A binder for this colicin immunity protein, from an unclassified Pseudomonas, faced a mixed chemical problem. The site was built largely from loops, with aromatic rings and prolines lying beside acidic side chains, so a partner had to cover nonpolar surface while accommodating groups that prefer water. The starting design was a minibinder of 65 residues. All structures and binding effects described here were predicted by computation, and none was measured in a laboratory.

Target sequence: MKVIKLMPDYQCFPLWSLSPDSIGNVDPEELPISQELKADLISWALKYDDTLDEEYPPDSGFSSEEDEAGFNKEGEHLFERLKAELKGYVVVLK

Starting binder sequence: NKKELLERIDELLEAMEELGIPTKKIGVFNKFYEELKEKGVENITEKDQEFLKKKFLKHYGIVLQ

Co-folded model of the target and the binder:
């Protein structure tokens, strides 16, 4: 069973395999998904990277609750798009 | 305490490596954790500790105390 988690983290792709034999960060180009979805996943990851404090990562964060809510709402839409395009995978948000 | 936290993290990372689970692909976490270890346990702040705990919960579902 192939399990993919949609989860942003700094300077990583926002996709993570949870399969025991292939756990790790997943490049969207490796997945059978549309170029539009690949591009949107990367764009979303870059928005997350914009919140990184490279000098002191624990200080990272969104500038406002509104920006964070918008980011999370976009993540929910990406999650549904992934589930629709990635047949044969279990897609999770955990 | 912070010494116990770091010992627990090291134990978990070692156990994951034995199971073939990649631990060096958590992006910024690995660089930050090595910098903390280099700085010394006595210099690690509460904010540092919360960041480590948050990342472990986020990536592995493990609650660190």
């Amino acid at each position: 069973m192939k399990v993919i988690k949609l989860m942003p983290d700094y300077q990583c792709f926002p996709l993570w395999s949870l399969s025991p034999d292939s756990i790790g960060n997943v490049d969207p180009e490796e997945l059978p998904i549309s170029q539009e979805l690949k591009a949107d996943l990367i764009s979303w990851a870059l928005k997350y990277d914009d919140t990184l404090d490279e000098e002191y990562p624990p200080d990272s964060g969104f500038s406002s609750e509104e920006d964070e809510a918008g980011f999370n709402k976009e993540g929910e839409h990406l999650f549904e798009r992934l589930k629709a395009e990635l047949k044969g995978y279990v897609v999770v948000l955990k | 305490n912070k010494k116990e936290l770091l010992e627990r993290i090291d134990e978990l990372l070692e156990a994951m490596e034995e199971l073939g689970i990649p631990t060096k692909k958590i992006g910024v976490f690995n660089k930050f954790y090595e910098e903390l270890k280099e700085k010394g346990v006595e210099n690690i702040t509460e904010k540092d500790q919360e960041f480590l705990k948050k990342k472990f919960l986020k990536h592995y579902g493990i609650v660190l105390q």

## Trial 1: F32->H

According to the prediction, the F32->H variant bound the target worse than the starting design. In the binder's second helix, F32 had rested against target Y56, P57 and P58, whose rings offered a natural surface for an aromatic side chain. The variant could not be placed reliably on the target, so the contacts of the smaller, more polar histidine remained unknown.

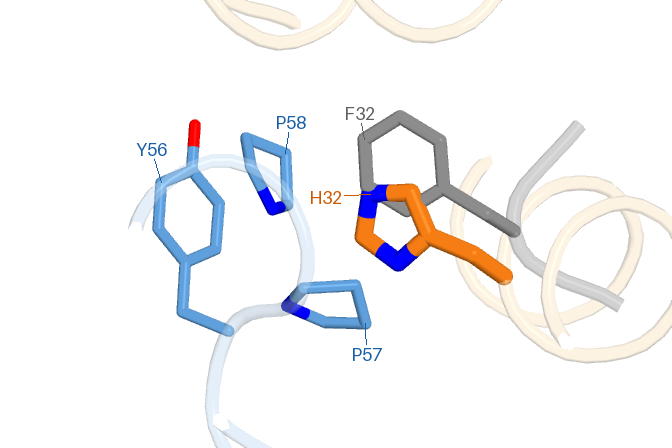
The binder's F32->H mutation, with the old side chain in gray, the new one in orange, and target Y56, P57 and P58 in blue. The close-ups each come from a single predicted structure, whose polar contacts are dashed; the text follows the consensus of the predictions, so the two can differ.

## Trial 2: F32->L

With F32->L, the binder underperformed the starting design in the calculation. Leucine preserved hydrophobic character but gave up the flat ring that had met target Y56, P57 and P58. No dependable complex emerged, though the result suggested that hydrophobicity alone was insufficient here.

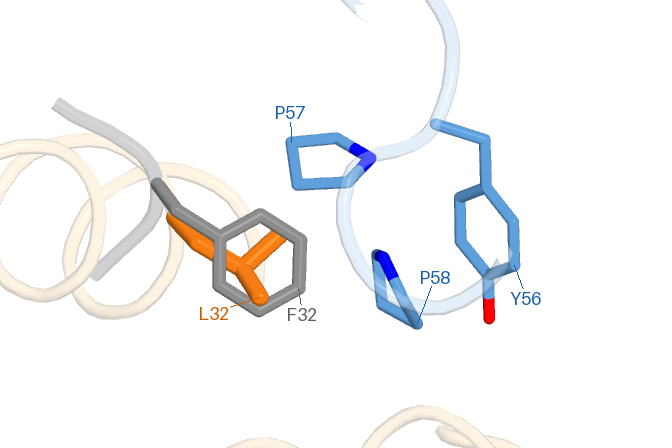
The binder's F32->L mutation beside target Y56, P57 and P58.

## Trial 3: K47->V

Adding K47->V was expected to make binding weaker. From the binder's third helix, K47 had lain against target Y56, P58 and D59 and formed a salt bridge with D59. The variant's placement was uncertain, but valine's short reach and lack of a polar group were plausible causes.

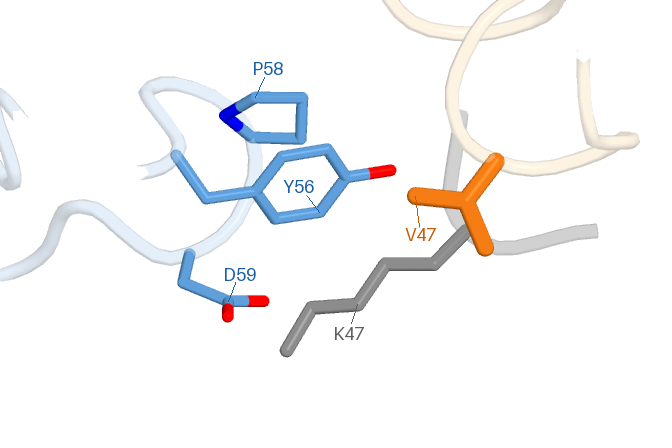
The binder's K47->V mutation beside target Y56, P58 and D59.

## Trial 4: K47->H

When K47->H was introduced, predicted binding was left essentially unchanged. Histidine still touched target Y56 and P58, and it replaced the salt bridge with hydrogen bonds to D59 and the backbone of P58. Hydrogen bonding apparently could substitute for the charge pair, but without a gain the binder kept K47.

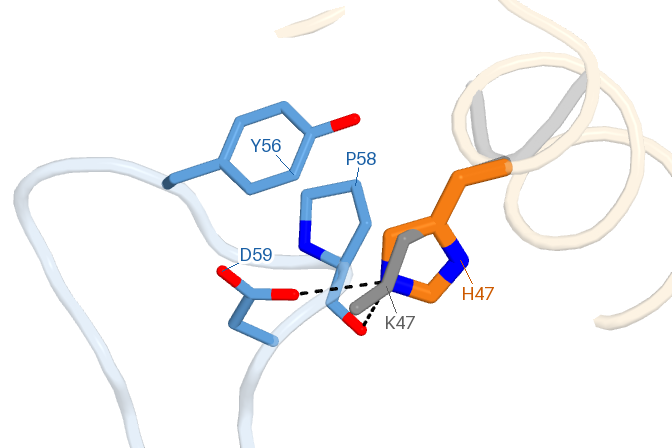
The binder's K47->H mutation with target Y56, P58 and D59.

## Trial 5: F32->V

Once F32->V was in the sequence, computed affinity was lower. No trustworthy arrangement of the complex was found. Valine, short and branched close to the backbone, probably could not cover target Y56, P57 and P58 as phenylalanine had.

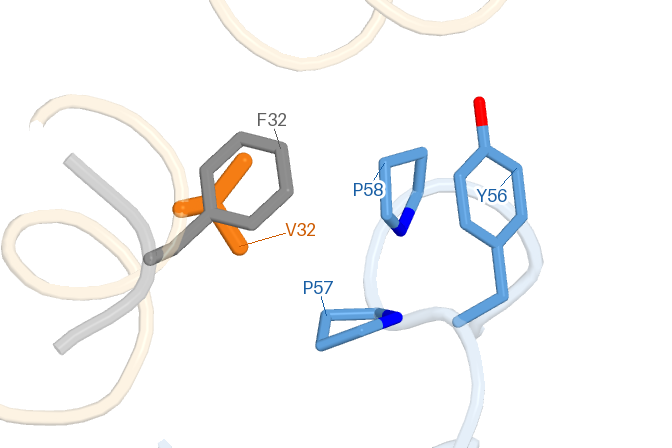
The binder's F32->V mutation with target Y56, P57 and P58.

## Trial 6: K47->E

With K47->E, the binder's modelled hold on the target loosened. The mutation put a negative charge where lysine had paired with target D59. Repulsion was a reasonable inference, although the variant's position was too uncertain to confirm it.

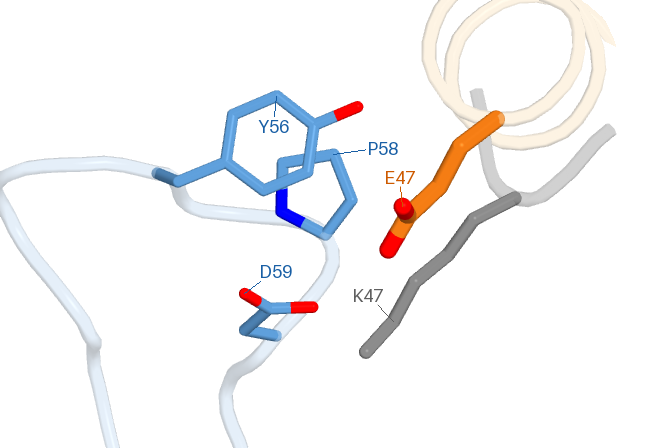
The binder's K47->E mutation near target Y56, P58 and D59.

## Trial 7: I21->L

The I21->L variant was predicted to bind about as well as the starting design. In a binder loop, I21 had only grazed target I23, whereas leucine settled against it. The fuller hydrophobic contact brought no evident benefit, and the mutation was not kept.

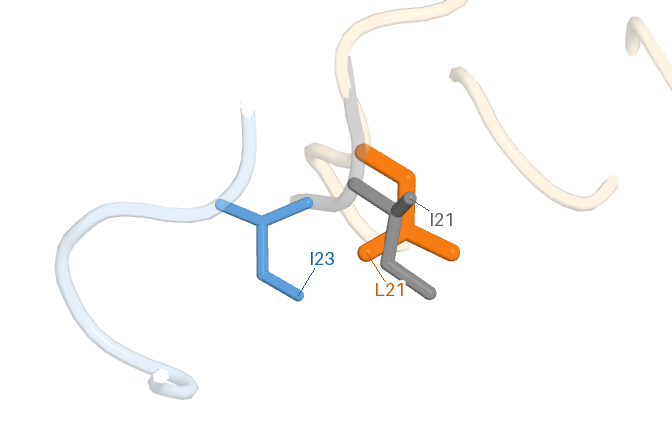
The binder's I21->L mutation beside target I23.

## Trial 8: K55->E

Assessed by computation, the K55->E variant performed like the starting design. In the binder's third helix, K55 had formed a salt bridge with target D9, and glutamate instead brought a like charge close to that aspartate. The contacts did not explain this tolerance, though surface salt bridges often contribute little because water competes for both partners. Lysine stayed.

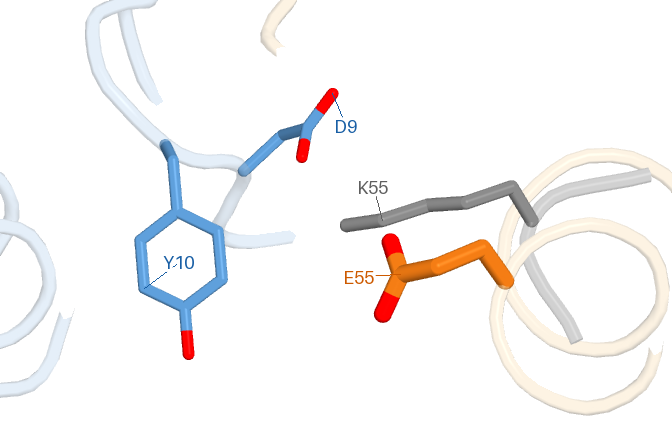
The binder's K55->E mutation near target D9 and Y10.

## Trial 9: G27->P

Adding G27->P was predicted to make binding far tighter. At the start of the binder's second helix, glycine had only brushed target Y10 and C12, while proline fitted against Q11 and C12. Proline also restricts a backbone that glycine leaves flexible, and it is well tolerated in the first turn of a helix. The gain may therefore have combined better packing with a smaller cost of ordering the binder. This variant became the best design so far.

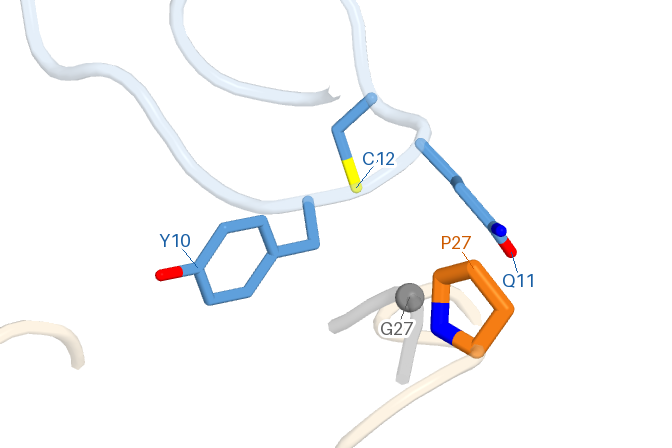
The binder's G27->P mutation with target Y10, Q11 and C12.

## Trial 10: F32->H

When F32->H was introduced into the design carrying P27, predicted binding improved. Histidine met target Y56, P57 and P58, as phenylalanine had. Elsewhere, binder T45 gained a hydrogen bond to target Y56 and binder K55 came to rest against target D9, while binder K47 lost its packing against target P58 and D59.

The smaller ring may have allowed the interface to settle differently. The same mutation had been unfavorable in trial 1, so its effect depended on the proline at binder position 27. H32 was carried forward with P27.

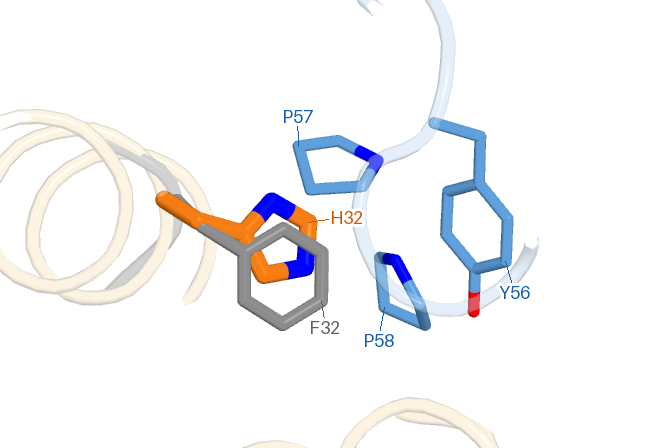
The binder's F32->H mutation beside target Y56, P57 and P58.

## Trial 11: K58->Y

Once K58->Y was in place, predicted affinity fell below that of the best design so far. In the binder's third helix, tyrosine preserved lysine's contact with target M7 and its hydrogen bond to the backbone of P8, and added packing against P8. However, a hydrogen bond to target Y48 and a backbone hydrogen bond to target K5 disappeared, as did the packing of binder K55 against target D9. The added ring apparently did not repay these losses.

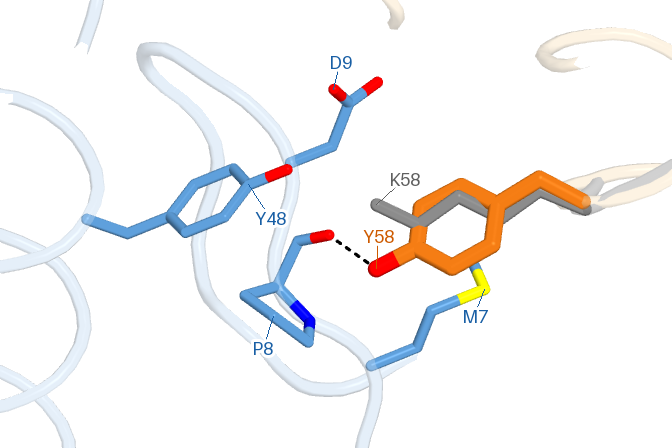
The binder's K58->Y mutation among target M7, P8, D9 and Y48.

## Trial 12: F51->L

With F51->L, the binder's predicted grip loosened greatly. From the third helix, F51 had pressed against target P57 and P58. Aromatic faces associate favorably with proline rings, and losing that interaction was a likely cause, although the leucine variant yielded no reliable bound structure.

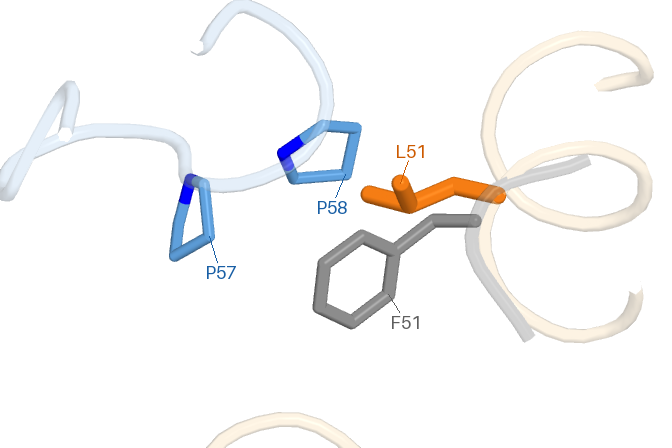
The binder's F51->L mutation, superimposed on the earlier design's pose, with target P57 and P58.

## Trial 13: I26->V

According to the prediction, the I26->V variant bound worse than the best design so far. Both side chains reached from a binder loop to target W16, so the contacts did not explain the difference. Valine, one carbon smaller, may have covered the indole ring less fully.

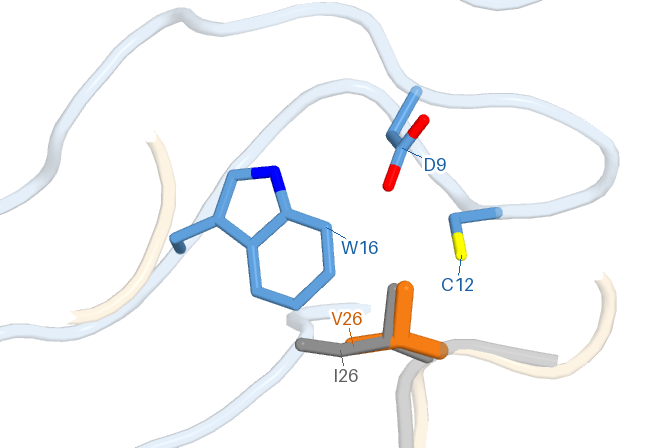
The binder's I26->V mutation near target D9, C12 and W16.

## Trial 14: K55->R

The K55->R variant underperformed the best design so far in the calculation. Arginine kept the salt bridge to target D9, touched Y10 and formed a hydrogen bond to Y48, but lost lysine's packing against D9. Its bulkier end may have fitted less well despite the new contacts. Charge seemed a poor guide here, since reversing it had been tolerated in the starting design.

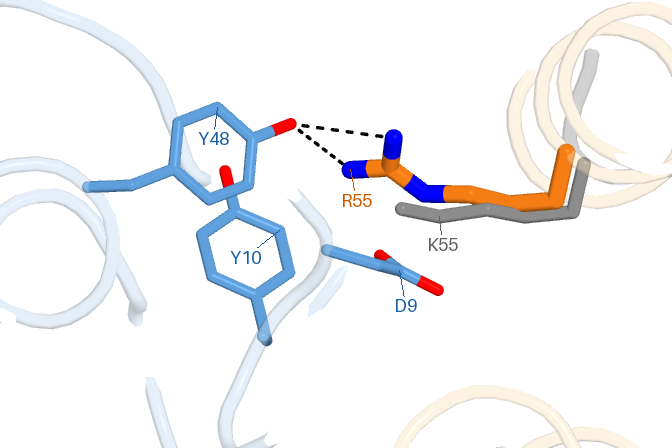
The binder's K55->R mutation with target D9, Y10 and Y48.

## Trial 15: H32->V

Adding H32->V was expected to weaken binding. Histidine had spanned target Y56, P57 and P58, but valine reached only P57. New packing of binder K47 against target D59 and binder K55 against target Y10 apparently did not compensate. Together with the earlier leucine and valine results, this suggested a preference for a flat ring at position 32.

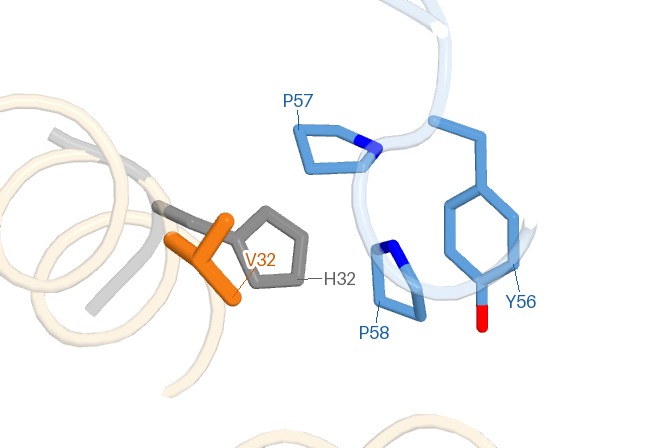
The binder's H32->V mutation beside target Y56, P57 and P58.

## Trial 16: K25->D

When K25->D was introduced, modelled binding improved. In a binder loop, lysine had only skimmed target C12 and W16, and aspartate made similarly faint contact with these and with target G24 and N25. Elsewhere, binder K58 gained a salt bridge with target D9. The benefit may thus have been indirect, perhaps through the shape of the loop, since the local contacts explained little. D25 joined P27 and H32 in the best design so far.

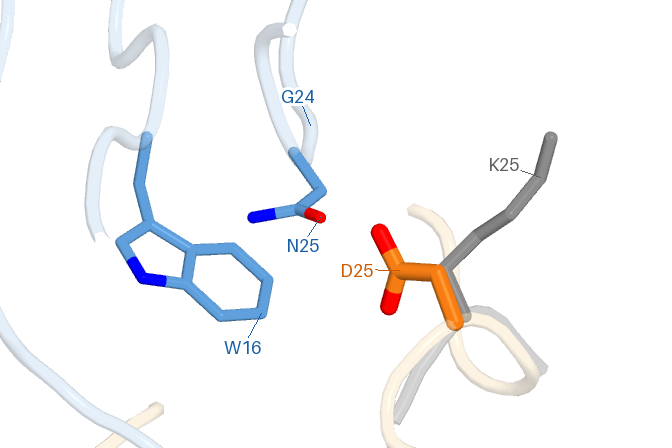
The binder's K25->D mutation near target W16, G24 and N25.

## Trial 17: D25->V

Once D25->V was in the sequence, computed affinity was lower. Valine lay against target W16, which aspartate had scarcely reached, so closer contact did not mean a better result. Aspartate may have suited the loop's conformation or its exposure to water better, and it was retained.

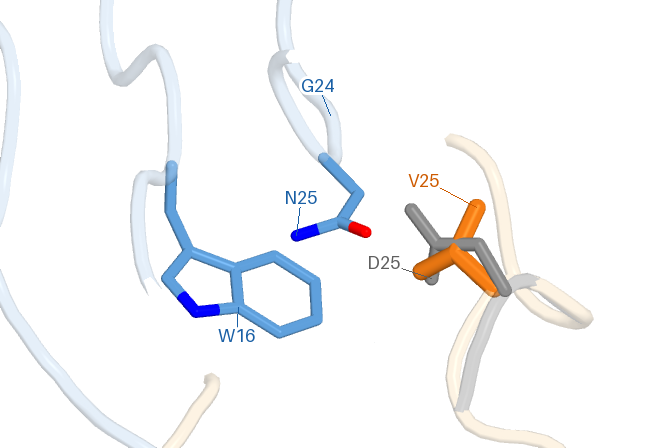
The binder's D25->V mutation with target W16, G24 and N25.

## Trial 18: F51->H

With F51->H, the binder's predicted hold loosened. Histidine still met target P57 and P58, but binder T45 lost its hydrogen bond to target Y56, and binder K55 lost its packing against target D9. Taken with the leucine result, this suggested that position 51 was best served by a ring that was both aromatic and nonpolar. F51 stayed.

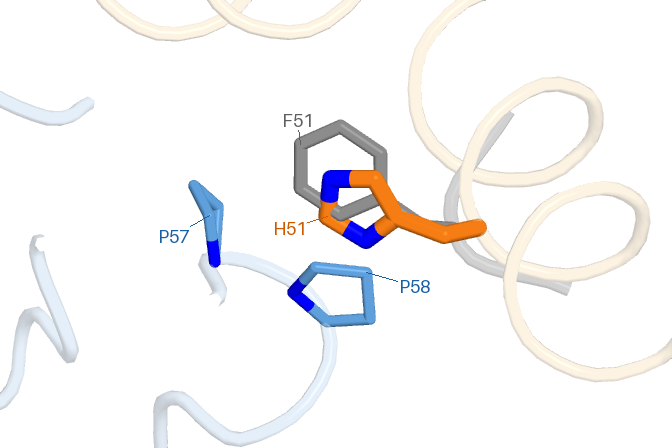
The binder's F51->H mutation beside target P57 and P58.

## The final design and the target's preferences

The best design overall carried K25->D, G27->P and F32->H. It was predicted to bind far better than the starting design, and its interface was modelled with confidence.

Final binder sequence: NKKELLERIDELLEAMEELGIPTKDIPVFNKHYEELKEKGVENITEKDQEFLKKKFLKHYGIVLQ

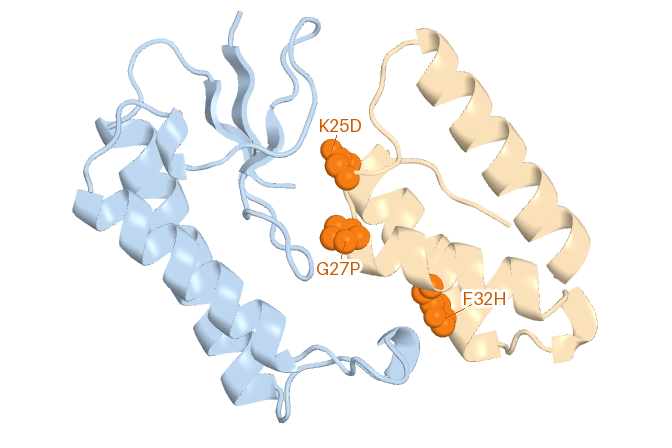
The whole final complex, with the target in pale blue, the binder in pale orange, and side chains that differ from the start as orange spheres.

The predictions favored flat rings against the target's Y56, P57 and P58 patch: phenylalanine at binder position 51 and, once P27 was present, histidine at 32. Binder T45 and D48 bordered this patch with hydrogen bonds to target Y56, while position 47 did best with lysine or histidine, either of which could bond to target D59. Near target Q11, C12 and W16, the favored binder residues were proline at 27, which gave the largest predicted gain, isoleucine at 26 and aspartate at 25. Around target D9, lysine was preferred to tyrosine at binder position 58 and to arginine at 55. Binder P22, V28 and H59 also formed part of the interface, but their preferences went untested.

The predictions argued against aliphatic replacements at binder positions 32 and 51, histidine at 51, valine at 25, 26 or 47, and an acidic side chain at 47 facing target D59. Overall, they favored a binder with a constrained start to its second helix, aromatic cover for the target's paired prolines, and polar partners at the edges of that patch.